Scientist: The target is an acetyltransferase from an unclassified Geomicrobium, possibly one domain of the full protein. The binder is a nanobody of 117 residues. Both are numbered sequentially along the chain.
Target sequence: MEEHQARIIAHHTDVLSVVTSLQRLDEHEWRTPVKLGGWTVAEVIAHFIPWDDFVLQKRLPYLFSQHLLPKGPEREGINSRAAERGRCIAQRDIIADFTNIRTNLLQSIQYIHETDWNRPIFIGDTELTVSAYFIGLAEHDRHHLEEIRAVVKLPNR
Starting nanobody: QVQLVESGGGLVQAGGSLRLSCAASGIEPYDSLLAWYRQDPGKQRALVARISSGGSTVYDDSVKGRFTISRDNAKNTVHLQMNSLKPEDTAVYYCNAITVKTYVSYWGQGTQVTVSS

The predicted pose of the binder on its target:
């Protein structure tokens, strides 16, 4: 298995474990802002869902097609709607939705051939490797998970 | 609204050094890839260096070992330390930010670097 592939698979496995453990939070903890004036734990988790879905449906199937990979939809609109869903939908359902879509994403990542991880892809005018693409997504996840860990106590590191 | 403001360009003799700086606003550090591009007359902008939010870097082969990209996430700035400058490094240098999820690009106004022989 390619080194970056193994690290990215391990990352998503860890994220699934951490988010699953959030089932143990009470409503107060689940609704705690991760920083002053910012999103709550619920809203952070909820915002992953439409972005994971976008990657799964609109990026992954076309990584090596002759078509340019799409730029994402308007970020603020997607984030606002996802945060609203996080405020309105029950904790169990948000975690279940996240777990379902992230599990599908992880399964699709596992099928990327190991020789393709250093291969270039193009999103608009930006060229990068497959590995650099997924590393950027993982760094975004880690930032948000670190914010959550700062305001709630979780058993796993 | 994303804004990028470059500074630090100018005229320098070959073998000298310059440090380019770019202040980003309207985008969070964790949500951005930051980069420097250069543009030669009549050509498209070309990547010089890119840095991820976690500090992973990519360099064009022509600048490896001479240029160093770095970022300060607390100040939301990106820098390009340019050492051992050559006349062929003369170009307009642009700061670039790309949102991690969407890959929408934002550009600064550009700063001129001129290396005299």
């Amino acid at each position: 298995m390619e080194e970056h592939q193994a690290r990215i698979i391990a990352h998503h496995t860890d994220v699934l474990s951490v988010v699953t453990s959030l089932q143990r939070l009470d409503e107060h903890e689940w609704r705690t802002p991760v920083k002053l004036g910012g999103w709550t734990v619920a809203e952070v988790i909820a915002h992953f869902i439409p972005w994971d879905d976008f990657v799964l449906q609109k990026r992954l199937p076309y990584l090596f097609s002759q078509h340019l990979l799409p730029k994402g939809p308007e970020r603020e609109g997607i984030n606002s709607r996802a945060a609203e869903r996080g405020r309105c939908i029950a904790q169990r359902d948000i975690i279940a939705d996240f777990t379902n879509i992230r599990t599908n994403l992880l399964q699709s990542i596992q099928y990327i051939h190991e020789t393709d991880w250093n291969r270039p892809i193009f999103i608009g005018d930006t060229e990068l490797t497959v590995s650099a693409y997924f590393i950027g997504l993982a760094e975004h996840d880690r930032h948000h998970l670190e914010e959550i860990r700062a305001v709630v106590k979780l058993p796993n590191r | 609204q994303v804004q990028l403001v470059e500074s630090g360009g100018g005229l320098v003799q070959a073998g000298g050094s310059l440090r380019l700086s770019c202040a980003a606003s309207g985008i969070e550090p964790y949500d951005s890839l930051l980069a420097w591009y250069r543009q030669d007359p009549g050509k498209q902008r070309a990547l010089v260096a890119r840095i991820s939010s976690g500090g992973s870097t990519v360099y064009d082969d022509s600048v490896k070992g001479r240029f160093t990209i770095s970022r300060d996430n607390a100040k939301n700035t990106v820098h390009l330390q340019m050492n051992s400058l050559k006349p062929e490094d003369t170009a307009v240098y642009y700061c670039n930010a790309i949102t991690v999820k969407t890959y929408v690009s934002y550009w600064g106004q550009g700063t001129q670097v001129t290396v005299s022989s």
How does the starting design sit?

Colleague: All three of its loops touch the target. In CDR1, Tyr30 lies against target His140, His143 and His144, while Asp31 forms a salt bridge with target Arg75. In CDR2, the Arg50 side chain hydrogen-bonds to the backbone of target Glu127. Ser52, Ser53 and the backbone of Gly54 all hydrogen-bond to target Glu139. In CDR3, Ile98 meets Thr126, Val100 meets His140, and Lys101 lies against Trp51, Leu137 and His140, with its backbone bonded to Arg59. Thr102 touches Trp51 and Gly72 and pairs backbone to backbone with Gly72. Tyr103 sits among Ile123, Thr126, Leu128 and Tyr133. Structures and outcomes alike are computed, not measured: they rest on how a model scores the interface, and real binding is unknown.

Scientist: Start with a double mutant, Asp31→Leu plus Ser52→Val. That replaces the partner of target Arg75 and one of the partners of target Glu139. Can it out-bind the starting design?

Colleague: No, it is predicted to fall far short, so the starting design remains the working design. The model finds no reliable placement for the mutant, so there are no new contacts to read. Both substitutions swap a polar side chain for a greasy one, which probably leaves Arg75 and Glu139 poorly answered, but the pair can't be separated here.

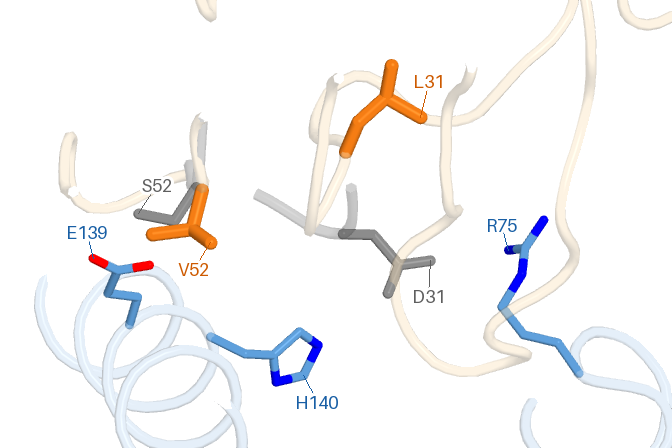
Close-up of Ser52→Val and Asp31→Leu, laid onto the earlier design's pose, with target Arg75, Glu139 and His140; old side chains are gray, new ones orange and target residues blue. Throughout, dashed lines are the polar contacts of just the one model drawn; some don't hold up in repeat predictions, and the text doesn't count them.

Scientist: Next, Glu28→Met with Tyr30→Trp. Glu28 has no steady contact, while Tyr30 lies on the three target histidines. What is the effect on binding?

Colleague: Negative, by a large predicted margin, and the working design stays as it is. Again the model can't settle on a pose, so the contacts don't explain the drop or show which substitution is responsible.

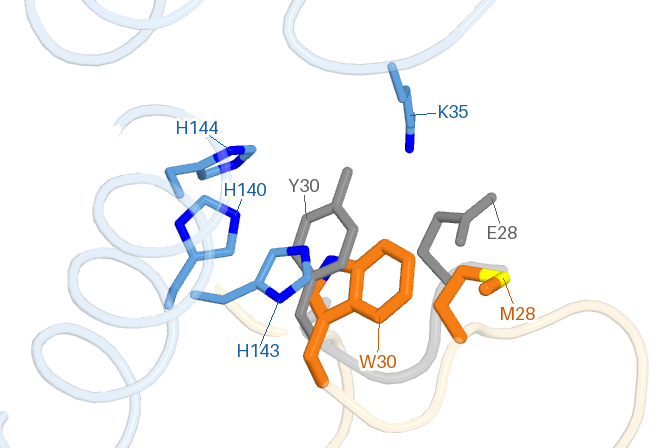
Close-up of Tyr30→Trp and Glu28→Met, with target Lys35, His140, His143 and His144.

Scientist: Now Ser52→Asn alone. Ser52 hydrogen-bonds to target Glu139, and Asn is also polar. Which way does affinity shift?

Colleague: Downward; predicted affinity drops a lot, and Ser52 is kept. No dependable pose emerges for Asn52. Asn can hydrogen-bond too, so polarity alone seems not to be enough. Its larger size may be the problem.

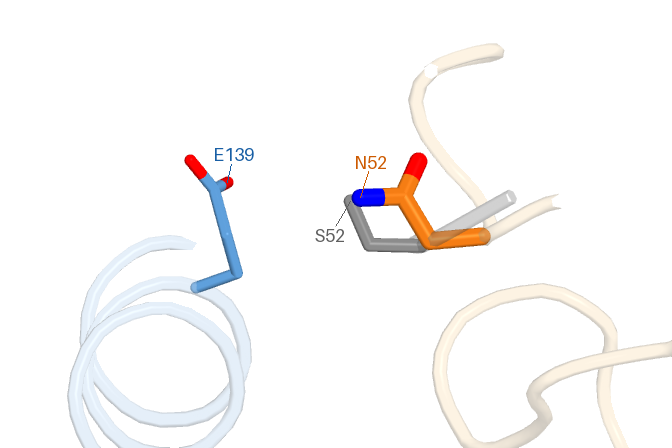
Close-up of Ser52→Asn, with target Glu139.

Scientist: Take Ile98→Leu, at the CDR3 residue resting on target Thr126. Gain, loss, or no real change?

Colleague: A large predicted loss, so Ile98 stays. Leu98 still rests on Thr126, and the two side chains are the same size and equally greasy. The listed contacts don't explain the result. A difference in shape is possible, but nothing here shows it.

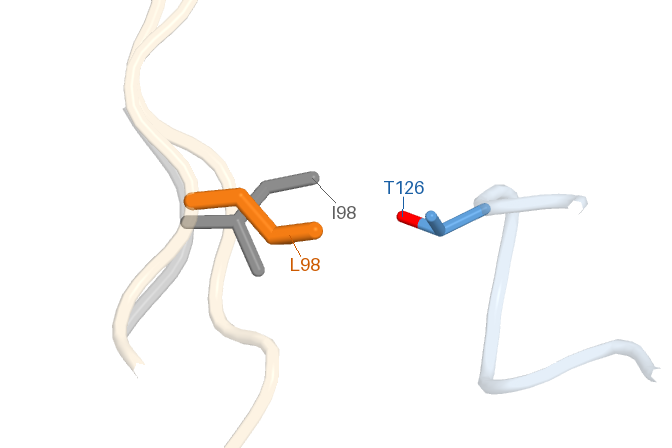
Close-up of Ile98→Leu, with target Thr126.

Scientist: Another double mutant: Leu33→Phe and Tyr103→Phe. Leu33 has no steady contact, and Tyr103 sits among target Ile123, Thr126, Leu128 and Tyr133. Can it out-bind the working design?

Colleague: Yes, by a wide predicted margin, and it becomes the new working design. Phe33 now reaches target Gly136, while Phe103 keeps all four of Tyr103's neighbors. Elsewhere, the Ser53 backbone gains a hydrogen bond to Glu139, and Val100 touches Gly136. More aromatic surface at 33 may help, but the two substitutions arrive together, so the credit is shared for now.

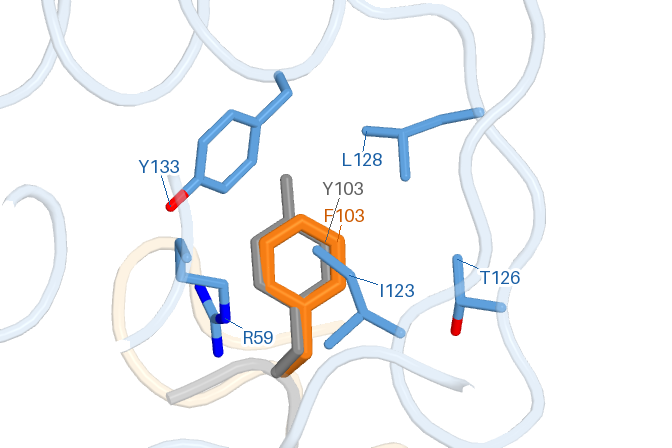
Close-up of Tyr103→Phe, with target Arg59, Ile123, Thr126, Leu128 and Tyr133.

Scientist: On that background, Ser52→Val and Lys101→Phe. Ser52 bonds to target Glu139, and Lys101 lies along Trp51, Leu137 and His140. What is the effect?

Colleague: Negative; the mutant is predicted to be plainly worse and is dropped. Phe101 keeps Lys101's neighbors, adds Val55 and has a backbone hydrogen bond to Arg59. Val52 turns to target Ala132 and Ile135. But the hydrogen bonds from Ser52, Ser53 and Gly54 to Glu139 all disappear. Losing that polar network plausibly outweighs the added greasy contact, though the two substitutions remain tangled.

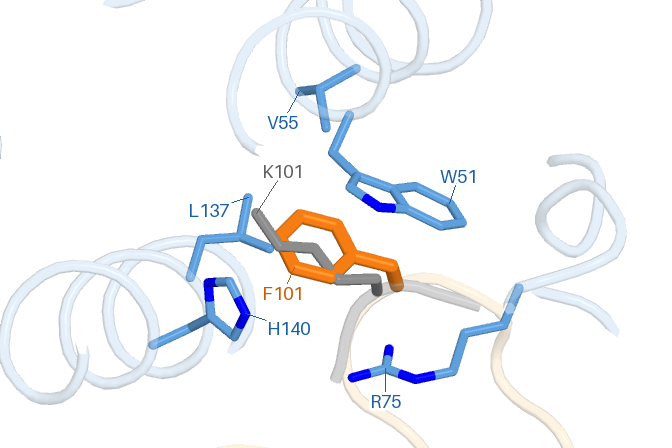
Close-up of Lys101→Phe, with target Trp51, Val55, Arg75, Leu137 and His140.

Scientist: Asp31→Arg, then, on its own. It reverses the charge that faces target Arg75. Which way does affinity move?

Colleague: Downward, and the predicted drop is large, so Asp31 stays. The model gives no trustworthy pose. The likely reason is charge: the salt bridge is gone, and two positive side chains would repel each other.

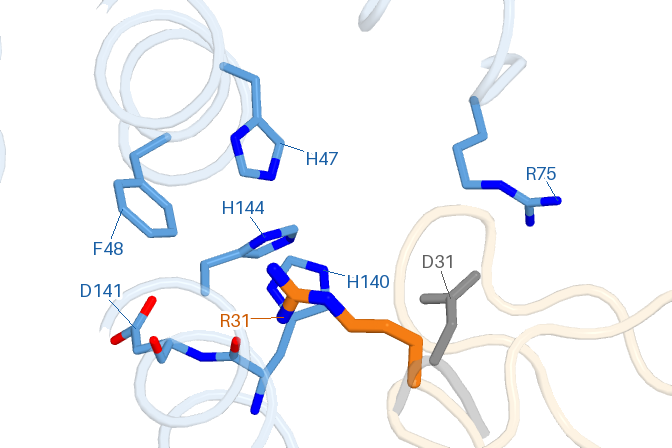
Close-up of Asp31→Arg, laid onto the earlier design's pose, with target His47, Phe48, Arg75, His140, Asp141 and His144.

Scientist: Back to position 52, with Ser52→Met as a single substitution. The serine still bonds to target Glu139. Gain, loss, or no real change?

Colleague: Loss, and a large one by prediction; Ser52 is retained. Met52 lies on target Ala132, and both of Ser53's hydrogen bonds to Glu139 vanish along with Ser52's own. A long, greasy side chain probably can't replace a small polar one beside this acidic residue.

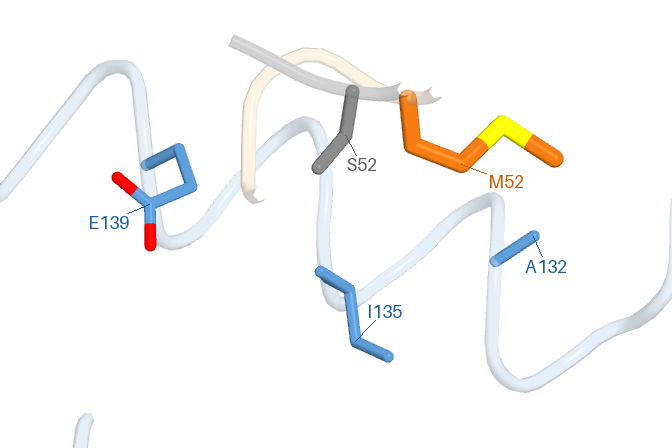
Close-up of Ser52→Met, with target Ala132, Ile135 and Glu139.

Scientist: Tyr30→Trp appeared earlier alongside Glu28→Met. Now it comes alone, on the current working design. Tyr30 touches target His140, His143 and His144. Can it out-bind that design?

Colleague: Yes, it is predicted to bind better, and Trp30 is carried forward. It keeps all three histidines and adds a hydrogen bond to His143. A larger aromatic surface that can also hydrogen-bond plausibly suits this histidine cluster. The earlier failure therefore can't be pinned on Trp30 in general. Met28 is a suspect, but the backgrounds differ, so that isn't settled.

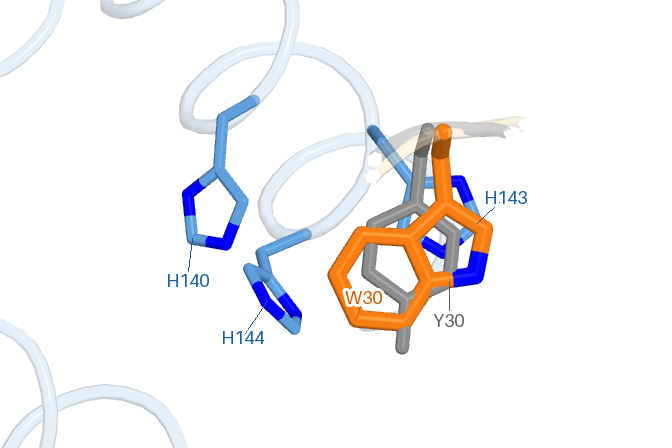
Close-up of Tyr30→Trp, with target His140, His143 and His144.

Scientist: Next, Ser53→Lys and Thr102→Tyr together. Ser53 hydrogen-bonds to target Glu139, while Thr102 touches Trp51 and Gly72 and pairs with Gly72's backbone. What is the effect?

Colleague: Negative, with a large predicted drop, so neither is kept. The mutant has no dependable pose. Lys53 could in principle attract Glu139 by charge, yet that doesn't rescue the pair. Both new side chains are much bigger than the old ones, so crowding is a reasonable guess, with no way to say at which position.

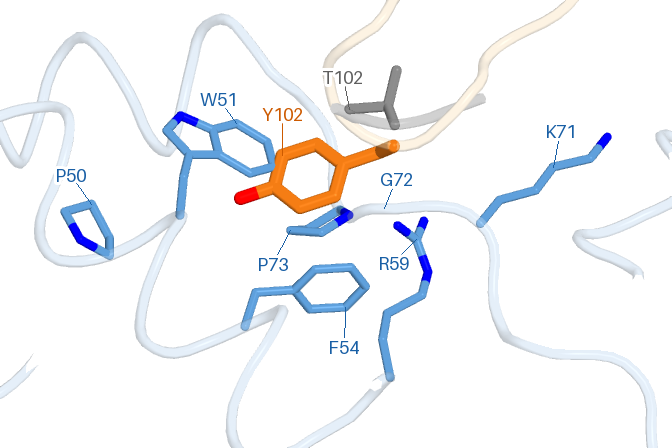
Close-up of Thr102→Tyr, laid onto the earlier design's pose, with target Pro50, Trp51, Phe54, Arg59, Lys71, Gly72 and Pro73.

Scientist: Phe33→Ser with Lys101→Val: Phe33 rests on target Gly136, and Lys101 covers Trp51, Leu137 and His140 while its backbone holds Arg59. Which direction does affinity take?

Colleague: Downward; the mutant is predicted to be plainly worse, and the working design stands. Ser33 has no steady contact. Val101 keeps Trp51 and the backbone bond to Arg59 but loses Leu137 and His140. Arg50's bond to the backbone of Glu127 and Val100's contact with Gly136 go too. Two smaller side chains probably leave the surface less well covered, though their shares are unknown.

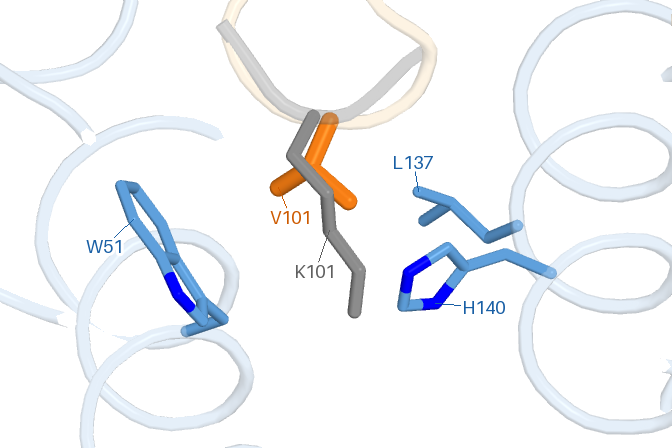
Close-up of Lys101→Val, with target Trp51, Leu137 and His140.

Scientist: What about Phe103→Tyr, which restores the original residue among target Ile123, Thr126, Leu128 and Tyr133? Gain, loss, or no real change?

Colleague: A large predicted loss, so Phe103 stays. Tyr103 touches the same four residues, so the contact list alone doesn't account for it. The two side chains differ only by a hydroxyl, which is probably costly to bury in this largely greasy pocket. This also isolates position 103: Phe there matters a great deal to the present design, whatever Phe33 adds.

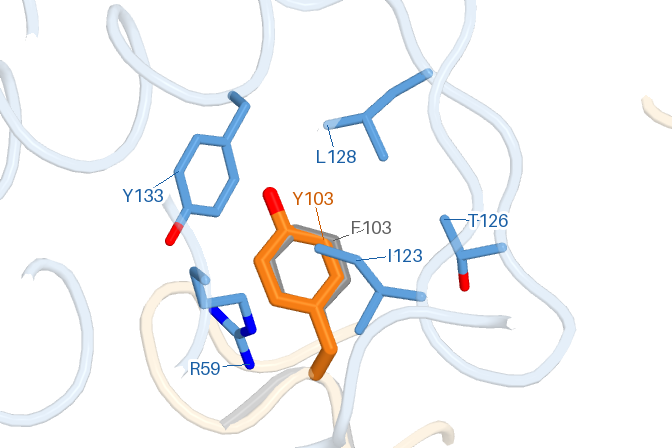
Close-up of Phe103→Tyr, with target Arg59, Ile123, Thr126, Leu128 and Tyr133.

Scientist: Now Ser56→Tyr and Lys101→Leu. Ser56 only grazes target Ile135 and Glu139, and Lys101 lies on Trp51, Leu137 and His140. Can this mutant out-bind the working design?

Colleague: Yes, it is predicted to be better, and both substitutions are carried forward. Tyr56 now covers target His4, Ala132 and Ile135. Leu101 keeps Trp51, His140 and the backbone bond to Arg59 but gives up Leu137. Phe33 also reaches Leu128. The broader aromatic contact at 56 is a likely contributor, but nothing separates it from Leu101.

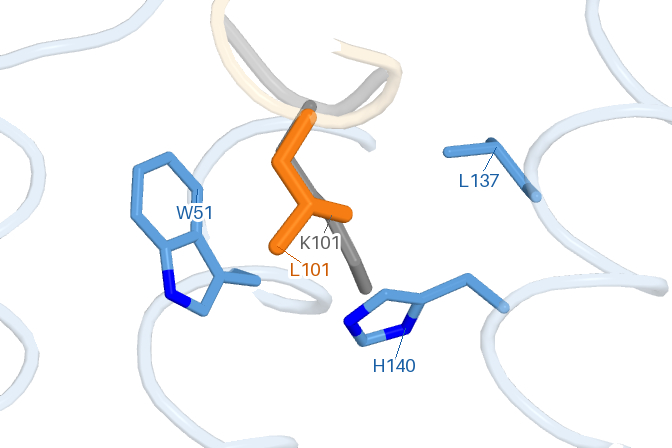
Close-up of Lys101→Leu, with target Trp51, Leu137 and His140.

Scientist: Gly55→Phe plus Ile98→Val comes next. Gly55 hardly meets target Glu139, and Ile98 rests on Thr126. What is the effect?

Colleague: Neutral; predicted binding is about the same, and the working design is left unchanged. Phe55 makes no more of Glu139 than Gly55 did, and Val98 touches Thr126 only lightly. Val is a slightly smaller greasy residue, so a modest trim at 98 seems tolerable in this pairing.

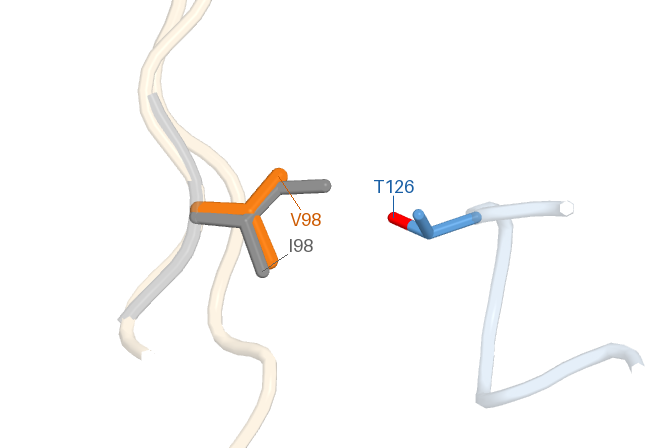
Close-up of Ile98→Val, with target Thr126.

Scientist: And Gly55→Phe by itself, with Ile98 left in place? Which way does affinity shift?

Colleague: Neither direction; affinity is predicted to stay about the same, and Gly55 remains. Phe55 still makes only slight contact with target Glu139. A large aromatic side chain that finds no surface to cover would be expected to add little.

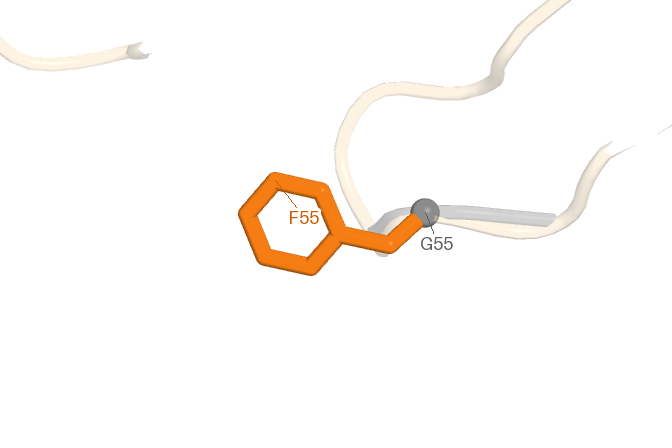
Close-up of Gly55→Phe, with no target residue close enough to be drawn.

Scientist: Consider Ser53→Ile with Val100→Leu. Ser53 bonds to target Glu139 through both side chain and backbone, and Val100 touches Gly136 and Leu137. Gain, loss, or no real change?

Colleague: Loss, and a large one by prediction, so both original residues stay. Ile53 lies against Glu139 but makes neither hydrogen bond. Leu100 keeps its two neighbors and adds His140. A greasy side chain is a poor match for an acidic one, which may explain much of the drop, but Leu100's part isn't isolated.

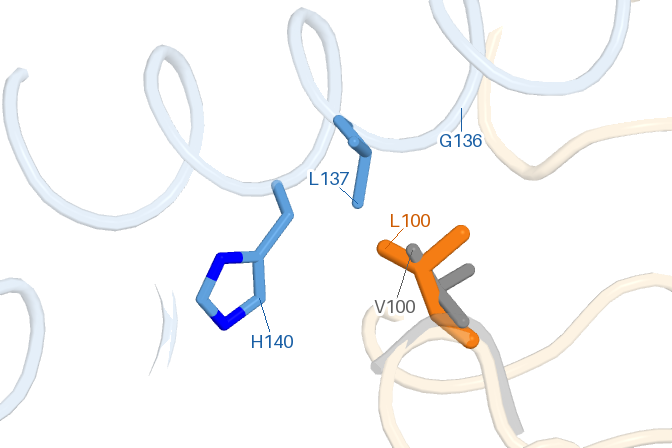
Close-up of Val100→Leu, with target Gly136, Leu137 and His140.

Scientist: Which design stands as the overall best?

Colleague: The one carrying Trp30, Phe33, Tyr56, Leu101 and Phe103, predicted to be far better than the start.
Final nanobody: QVQLVESGGGLVQAGGSLRLSCAASGIEPWDSFLAWYRQDPGKQRALVARISSGGYTVYDDSVKGRFTISRDNAKNTVHLQMNSLKPEDTAVYYCNAITVLTFVSYWGQGTQVTVSS

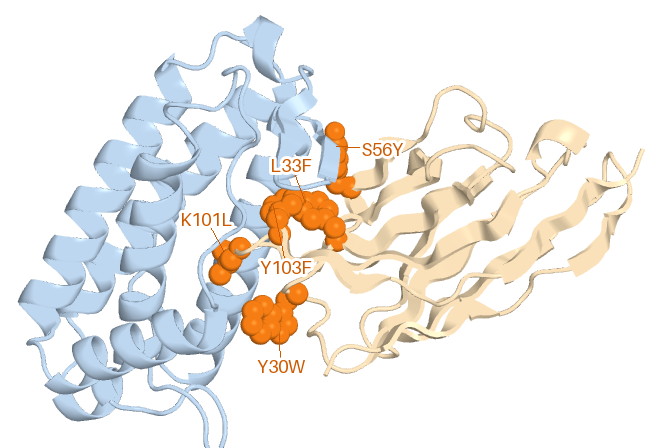
The whole final complex, with the target pale blue, the binder pale orange and the side chains that differ from the start as orange spheres.

Scientist: So what does this target want from a binder?

Colleague: The predictions favor a large aromatic at 30 for target His140, His143 and His144, with Trp ahead of Tyr in the improved background. They favor an acid at 31 to pair with Arg75; Arg fails there alone, and Leu fails in a pair. Position 52 wants serine, small and polar, facing Glu139: Asn and Met each fail alone, and Val fails in company. Ser53 looks worth keeping for the same acidic residue, though Lys and Ile were only seen with partners.

In CDR3, Phe at 103 is the clearest lesson: keep the ring and leave out the hydroxyl. Ile98 is safe, Leu98 is harmful for unclear reasons, and Val98 appears tolerated. Phe33, Tyr56 and Leu101 belong to the best design, but their separate contributions are unresolved. At 101, Phe and Val appear only in losing pairs, so greasiness alone is no guarantee. Thr102 and Val100 are best left alone for lack of isolated evidence, as is Arg50, which is never varied. Position 55 offers little to gain.

Above all, avoid giving up the polar partners of Arg75 and Glu139 for extra greasy contact.